Side-chain edits in a nanobody against a bacterial DUF2249 domain-containing protein

The site on this DUF2249 domain-containing protein posed a problem of mixed chemistry. Nonpolar proline, methionine and valine side chains lay close to lysines and to loops bearing aspartate, serine and threonine. A binder had to cover the nonpolar surface while leaving the polar groups either a partner or access to water.

Target sequence: MQLIPENAQKVDVEGATVDFYKFEKDGITYYAFDTSRCGPPEPMVNAMAGLKLITAPNVKLIMINHKMPMGLLNKIEENYDIEKEELPDGRVKLVFSYRPGKSEEANLNDSSCHG

Starting nanobody: EVQLVESGGGLVQPGGSLRLSCAASGFKGGWYVLGWFRQAPGQEREFVALIFPDGGVTDYSDSARGRFTISRDNAKNTVYLQMNSLKPEDTGVYFCAAIQVVAGPLAQLYVYWGQGTQVTVSS

Nothing here was measured; all structures and outcomes were computed predictions. Residues are numbered sequentially along each chain, without an antibody numbering scheme, and CDR1 to CDR3 are the nanobody's binding loops. Each candidate was made by editing the best nanobody so far, called the reference.

1. Asp54 to Gly in CDR2 was combined with Pro105 to Thr in CDR3. Asp54 had grazed target Asp110, and Pro105 had brushed target Val13, Glu14 and Gly15. The candidate was predicted to bind much more strongly than the starting design and became the reference. In a shifted pose, the Gly54 backbone hydrogen-bonded to Asp110, while Thr105 only skimmed target Asp12. Binder Val57, Asp59 and Arg65 gained contacts with target Asp110, Gly71 and Met70, respectively. Removing one carboxylate from beside another plausibly helped, although neither edit was tested alone.

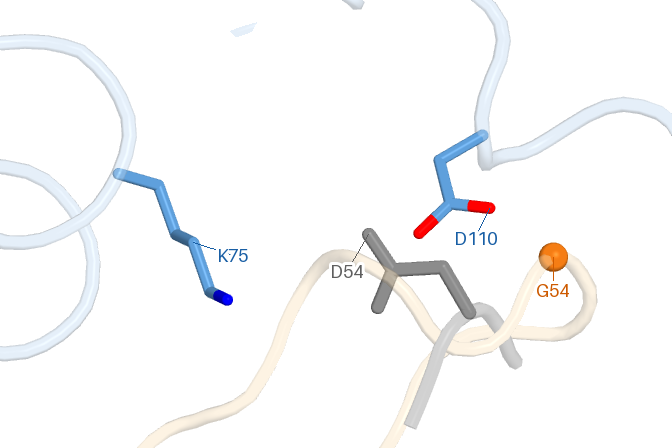
Asp54 to Gly near target Lys75 and Asp110, with the old side chain in gray, the new residue in orange and target residues in blue. Each close-up shows one of several predicted models, with close polar atoms joined by dashes; the text follows the consensus of the predictions, so the two can differ.

2. Trp31 to Tyr in CDR1 accompanied Gly56 to Thr in CDR2. Trp31 had rested on target Ser111, and the Gly56 backbone had hydrogen-bonded to target Asp110. Built from the reference, this candidate was modelled as the weaker binder. Tyr31 hydrogen-bonded to the backbone of target Asn109 and Thr56 to Asp110, but binder Val33 left target Pro41. The new polar contacts apparently did not repay the lost packing.

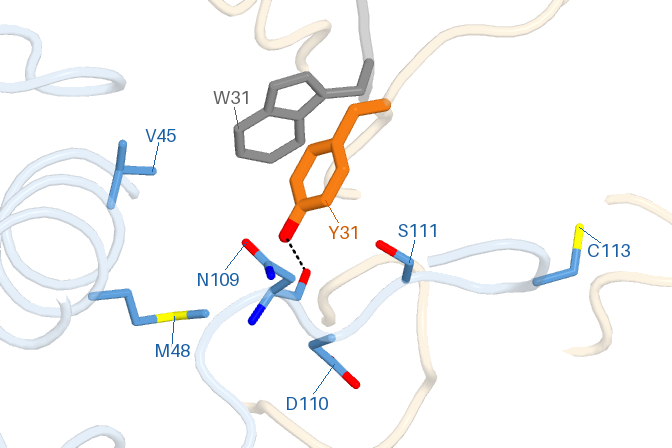
Trp31 to Tyr, with target Val45, Asn109 and Ser111 among its neighbours.

3. Pro53 to Lys in CDR2 and Ile99 to Met in CDR3 replaced residues that had lain against target Ser111 and Pro41, respectively. The predicted grip on the target was far looser than before. No reliable pose emerged, so contacts could not explain the result. Both edits exchanged a constrained side chain for a flexible one, which may have disturbed the fit.

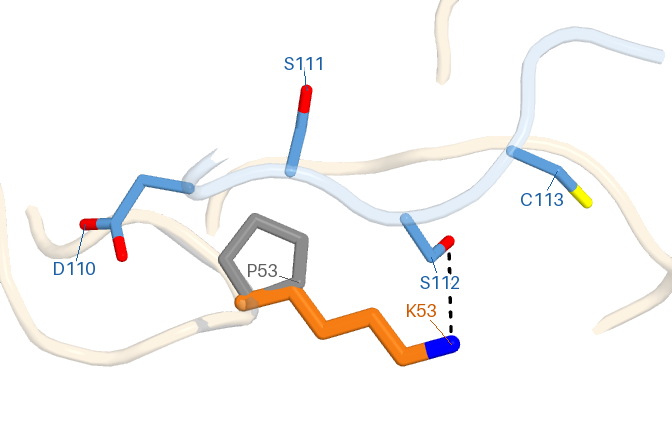
Pro53 to Lys, shown with the target stretch from Asp110 to Cys113.

4. Trp31 to His changed the ring on target Ser111, and Leu106 to Lys changed a CDR3 residue that had covered target Thr17 and Val18. When both were introduced into the reference, predicted binding was weakened. His31 met target His114, and Lys106 formed a salt bridge with target Asp19. However, binder Pro53 left Ser111, and binder Val57 left target Met48 and Asp110. Charged groups must shed water to pair, so the bridge may have returned too little to offset these losses.

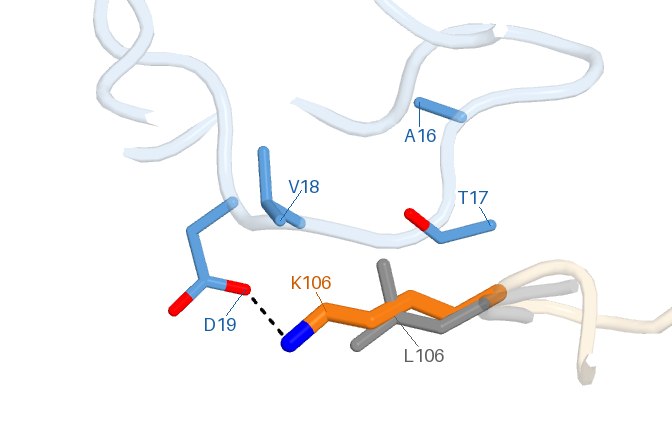
Leu106 to Lys beside target Ala16, Thr17, Val18 and Asp19.

5. Trp31 to Thr and Leu106 to Arg altered the same contacts with target Ser111, Thr17 and Val18. Following these edits, the complex was computed to be less stable. Thr31 hydrogen-bonded to the backbone of target Ser112. Arg106 kept leucine's packing partners, hydrogen-bonded to the Thr17 backbone and paired with target Asp19. With arginine so well accommodated, loss of the tryptophan was a plausible cause, though the two effects could not be separated.

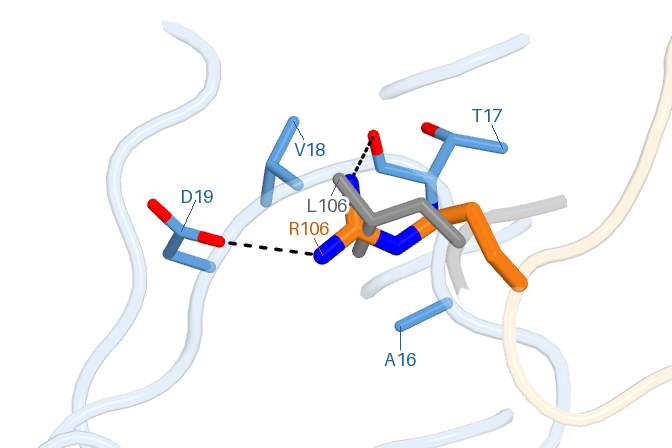
Leu106 to Arg alongside target Thr17, Val18 and Asp19.

6. Gly30 to His in CDR1 was paired with Leu106 to Thr. Gly30 had made no lasting target contact, whereas Leu106 had lain across target Thr17 and Val18. The candidate was expected to show much weaker binding than the reference. His30 found no steady partner, and Thr106 scarcely reached target Ala16. Binder Trp31 and Pro53 both lost target Ser111, and binder Val57 lost target Met48. Threonine was probably too short to replace leucine, and histidine may also have altered the shape of CDR1.

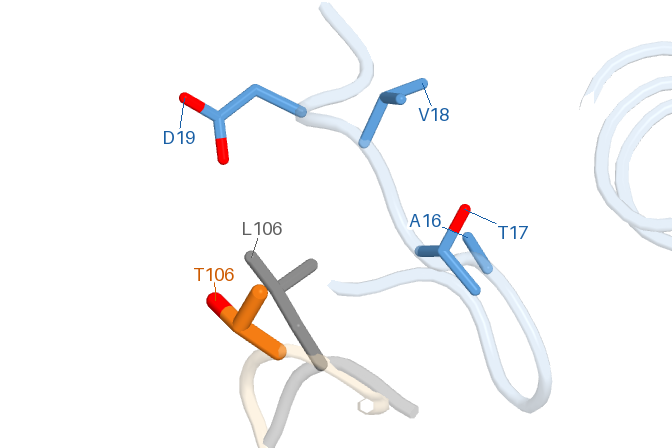
Leu106 to Thr, with the target loop from Ala16 to Asp19.

7. Phe52 to Leu was made alone in CDR2, where the ring had touched target Pro41, Met44, Val45 and Asp110. Set against the reference, the candidate was predicted to be by far the weaker binder. It could not be placed on the target with confidence, leaving no new contacts to interpret. This reference presumably depended on the broad ring to seat CDR2.

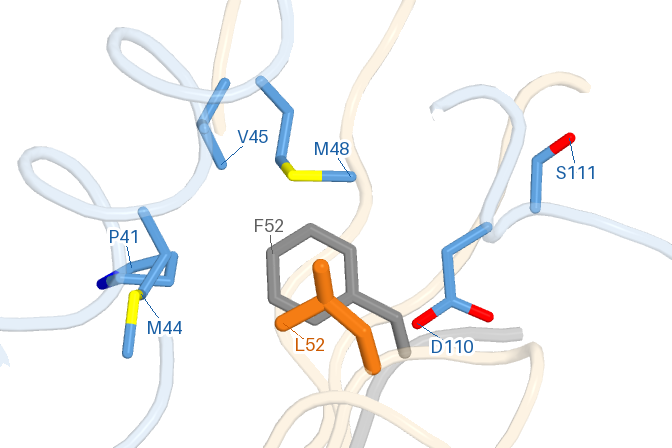
Phe52 to Leu, shown with target Pro41, Met44, Val45 and Asp110.

8. Val33 to Asn in CDR1 came with Gly54 to Leu. Val33 had sat against target Pro41, and the Gly54 backbone had hydrogen-bonded to target Asp110. The modelled grip was much looser than before. The pose was too uncertain to reveal a cause. A polar amide beside the nonpolar proline, or added bulk in CDR2, could have been responsible.

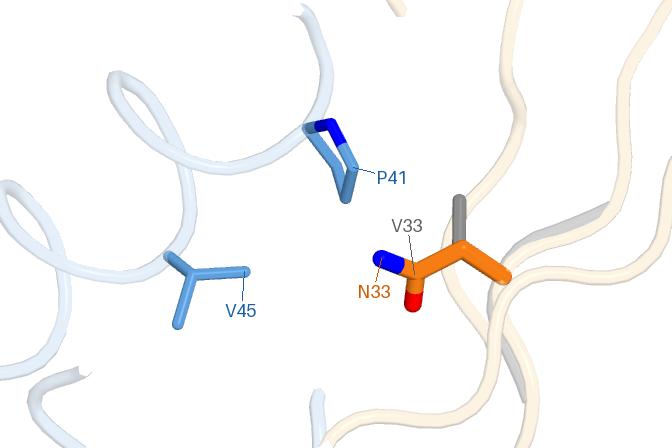
Val33 to Asn near target Pro41 and Val45, with the candidate laid onto the reference pose.

9. Trp31 to Asn and Leu106 to Met replaced the side chains resting on target Ser111 and on target Thr17 and Val18, respectively. With these edits in the reference, computed binding was greatly weakened. Met106 retained both of leucine's partners, but Asn31 made only glancing contact with target Ser111, Ser112 and Cys113. This suggested, without proving, that losing the large indole ring was the costlier change.

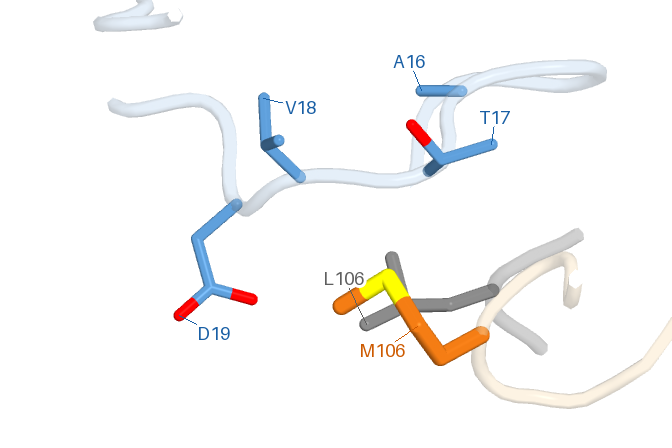
Leu106 to Met next to target Thr17 and Val18.

10. Gly56 to Asp was joined by Leu106 to His. The glycine backbone had hydrogen-bonded to target Asp110, and the leucine had covered target Thr17 and Val18. After the edits, the predicted complex was less stable. Asp56 merely brushed target Lys75, and His106 grazed target Asp12 and Ala16. Binder Gly104 and Ala107 gained contacts with target Gly15, but binder Trp31 and Val57 lost packing. Those gains in CDR3 seemed insufficient to cover losses across all three loops.

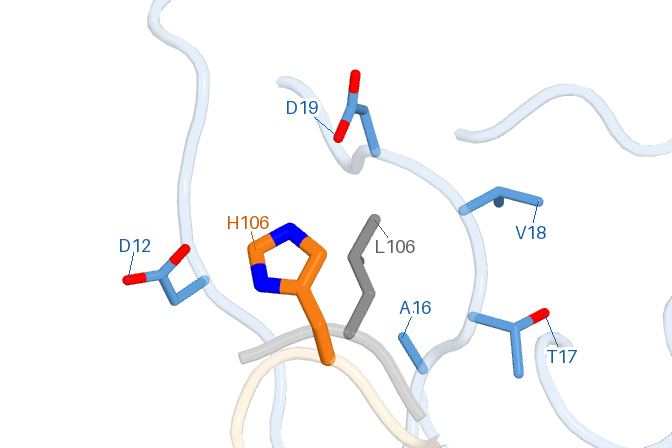
Leu106 to His, with target Asp12 and Ala16 through Asp19.

11. Phe52 to Leu and Gly56 to Asp were combined. Phe52 had spanned target Pro41, Met44 and Val45, and both old residues had contacted target Asp110. The candidate was expected to bind more weakly than the reference. Leu52 hardly reached target Met44 and Met48, while Asp56 formed a salt bridge with target Lys75 but lay near the like charge of Asp110. Binder Asp59 and Tyr60 gained polar contacts with target Lys67. The added lysine contacts may explain why the setback was smaller than with Leu52 alone.

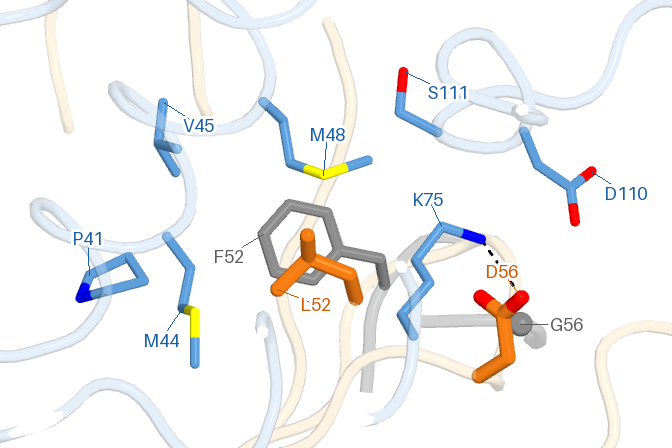
Phe52 to Leu and Gly56 to Asp, with target Met44, Met48, Lys75 and Asp110.

12. Gly56 to Asp was then made by itself, at the backbone contact with target Asp110. Compared with the reference, this candidate was computed to be the weaker binder. Asp56 again paired with target Lys75 and sat close to Asp110; the backbone hydrogen bond was gone, and binder Asp59 left target Gly71. Charge repulsion and the loss of glycine's backbone geometry probably outweighed the salt bridge.

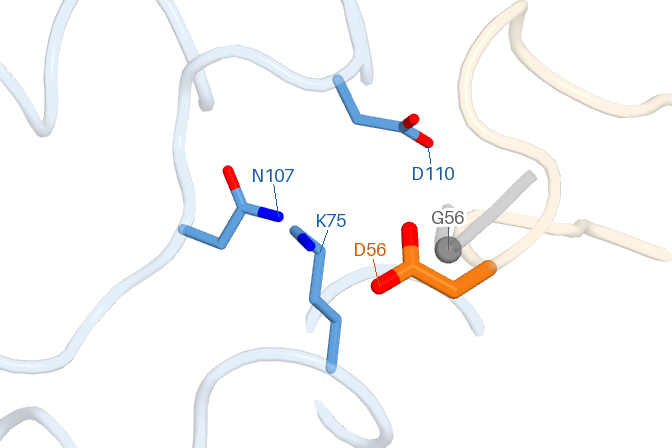
Gly56 to Asp among target Lys75, Asn107 and Asp110.

13. Trp31 to Pro was a single edit of the CDR1 residue that had leaned on target Ser111. The candidate's predicted hold was looser than before. Pro31 had no persistent partner, and binder Val33, Pro53 and Leu106 lost their packing with target Pro41, Ser111 and Thr17, respectively. The effect thus reached all three loops, perhaps through both the missing ring and proline's restricted backbone.

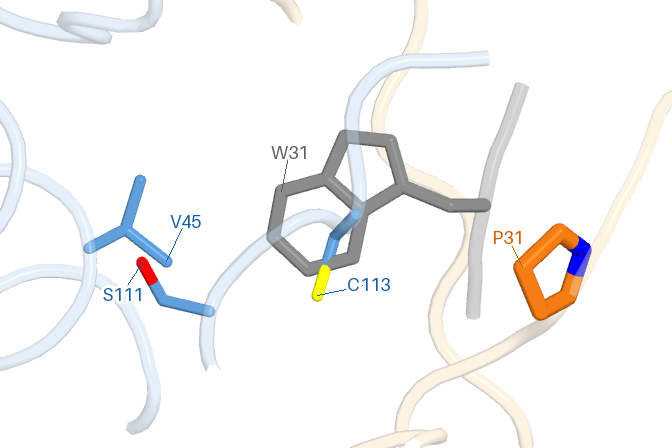
Trp31 to Pro, shown with target Val45, Ser111 and Cys113.

14. Gly54 to His and Gly55 to Tyr put adjacent rings into CDR2. Gly54 had hydrogen-bonded through its backbone to target Asp110, which Gly55 had only grazed. When both were introduced, predicted binding was essentially unchanged, and the reference was retained. The pose shifted, with His54 against target Met48 and Tyr55 lying on target Lys75 and hydrogen-bonding to target Asn79. Binder Val57 traded target Asp110 for Leu72. The new contacts appeared to balance those surrendered.

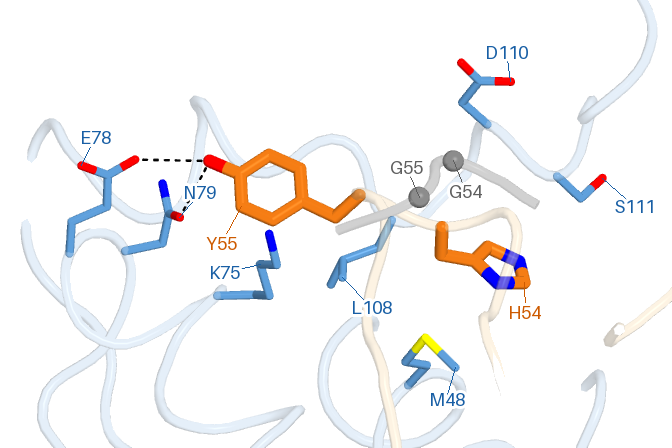
Gly54 to His and Gly55 to Tyr near target Met48, Lys75, Asn79 and Asp110, with the old binder laid onto the new pose.

15. Gly55 to Leu changed only the residue that had skimmed target Asp110. Following this edit, the modelled complex was more stable, and the candidate became the reference. In a shifted pose, Leu55 lay against target Asn107 and made a backbone hydrogen bond to target Lys75. Binder Val57 moved from target Met48 and Asp110 to Leu72, binder Asp59 paired with target Lys67, and binder Ala107 met target Gly15, although binder Pro53 left target Ser111. The benefit probably came partly from reseating the whole loop.

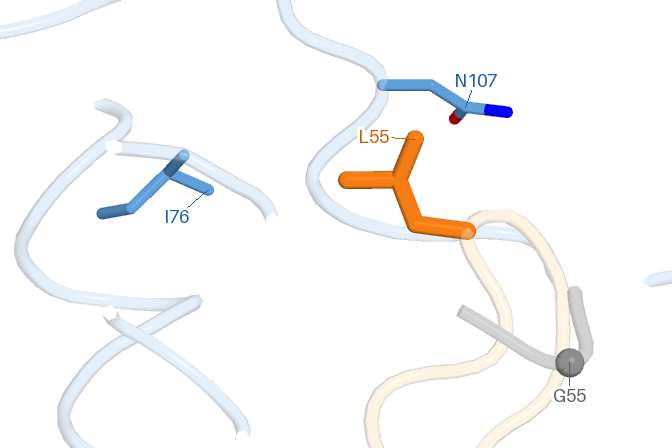
Gly55 to Leu near target Ile76 and Asn107, with the old binder laid onto the new pose.

16. Phe52 to Leu was paired with Thr105 to Asn. In the new reference, Phe52 had contacted target Pro41, Met44 and Met48, and Thr105 had brushed target Asp12. Built from that reference, the candidate was predicted to be the stronger binder, and both edits were kept. Leu52 rested on Met44, while Asn105 still only grazed Asp12. These contacts did not explain the gain, and neither edit could be credited alone. The pose adopted with Leu55 may have made the ring at position 52 dispensable.

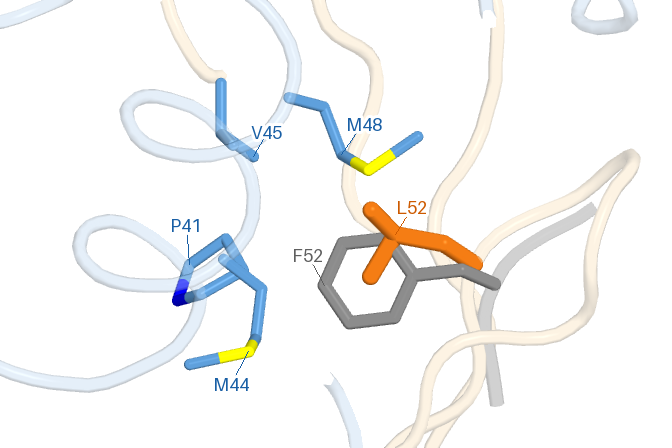
Phe52 to Leu beside target Pro41, Met44, Val45 and Met48.

Candidate 16 was the best overall, with predicted binding far stronger than that of the starting design and a confidently modelled interface. It differed from the start by Phe52 to Leu, Asp54 to Gly, Gly55 to Leu and Pro105 to Asn.

Final nanobody: EVQLVESGGGLVQPGGSLRLSCAASGFKGGWYVLGWFRQAPGQEREFVALILPGLGVTDYSDSARGRFTISRDNAKNTVYLQMNSLKPEDTGVYFCAAIQVVAGNLAQLYVYWGQGTQVTVSS

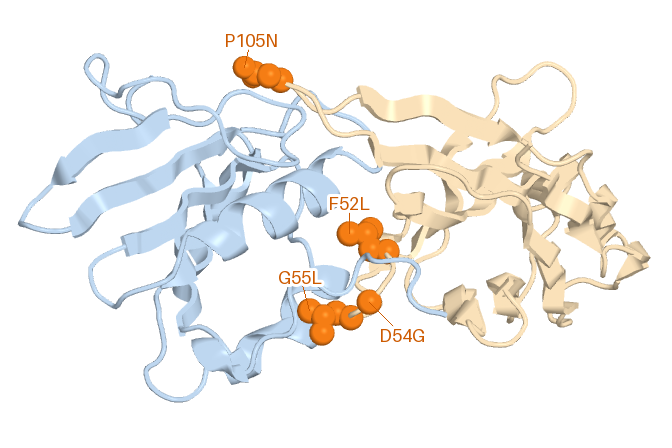
The final complex, with the target in pale blue, the binder in pale orange and the side chains that differ from the start as orange spheres.

The predictions favored a binder that covered target Pro40, Pro41, Met44, Val45 and Leu72 with nonpolar side chains, supplied here by Trp31, Val33, Phe47, Leu50, Leu52, Val57, Ile99, Val101 and Leu109. Around this core, binder Leu106 covered target Thr17 and Val18, the backbone of binder Ala107 bonded to that of target Ala16, and binder Asp59 and the Tyr60 backbone engaged target Lys67. In CDR2, the preferred arrangement was leucine at 55 between glycines at 54 and 56. Position 52 favored phenylalanine until Leu55 and Asn105 were present.

The predictions argued against acidic side chains near target Asp110 and against smaller replacements for binder Trp31. Replacing binder Val33, Pro53, Ile99 or Leu106 was also disfavored, though the evidence came only from paired edits. An added salt bridge or hydrogen bond was not enough by itself to improve predicted binding, and its worth depended on the packing and backbone contacts given up for it.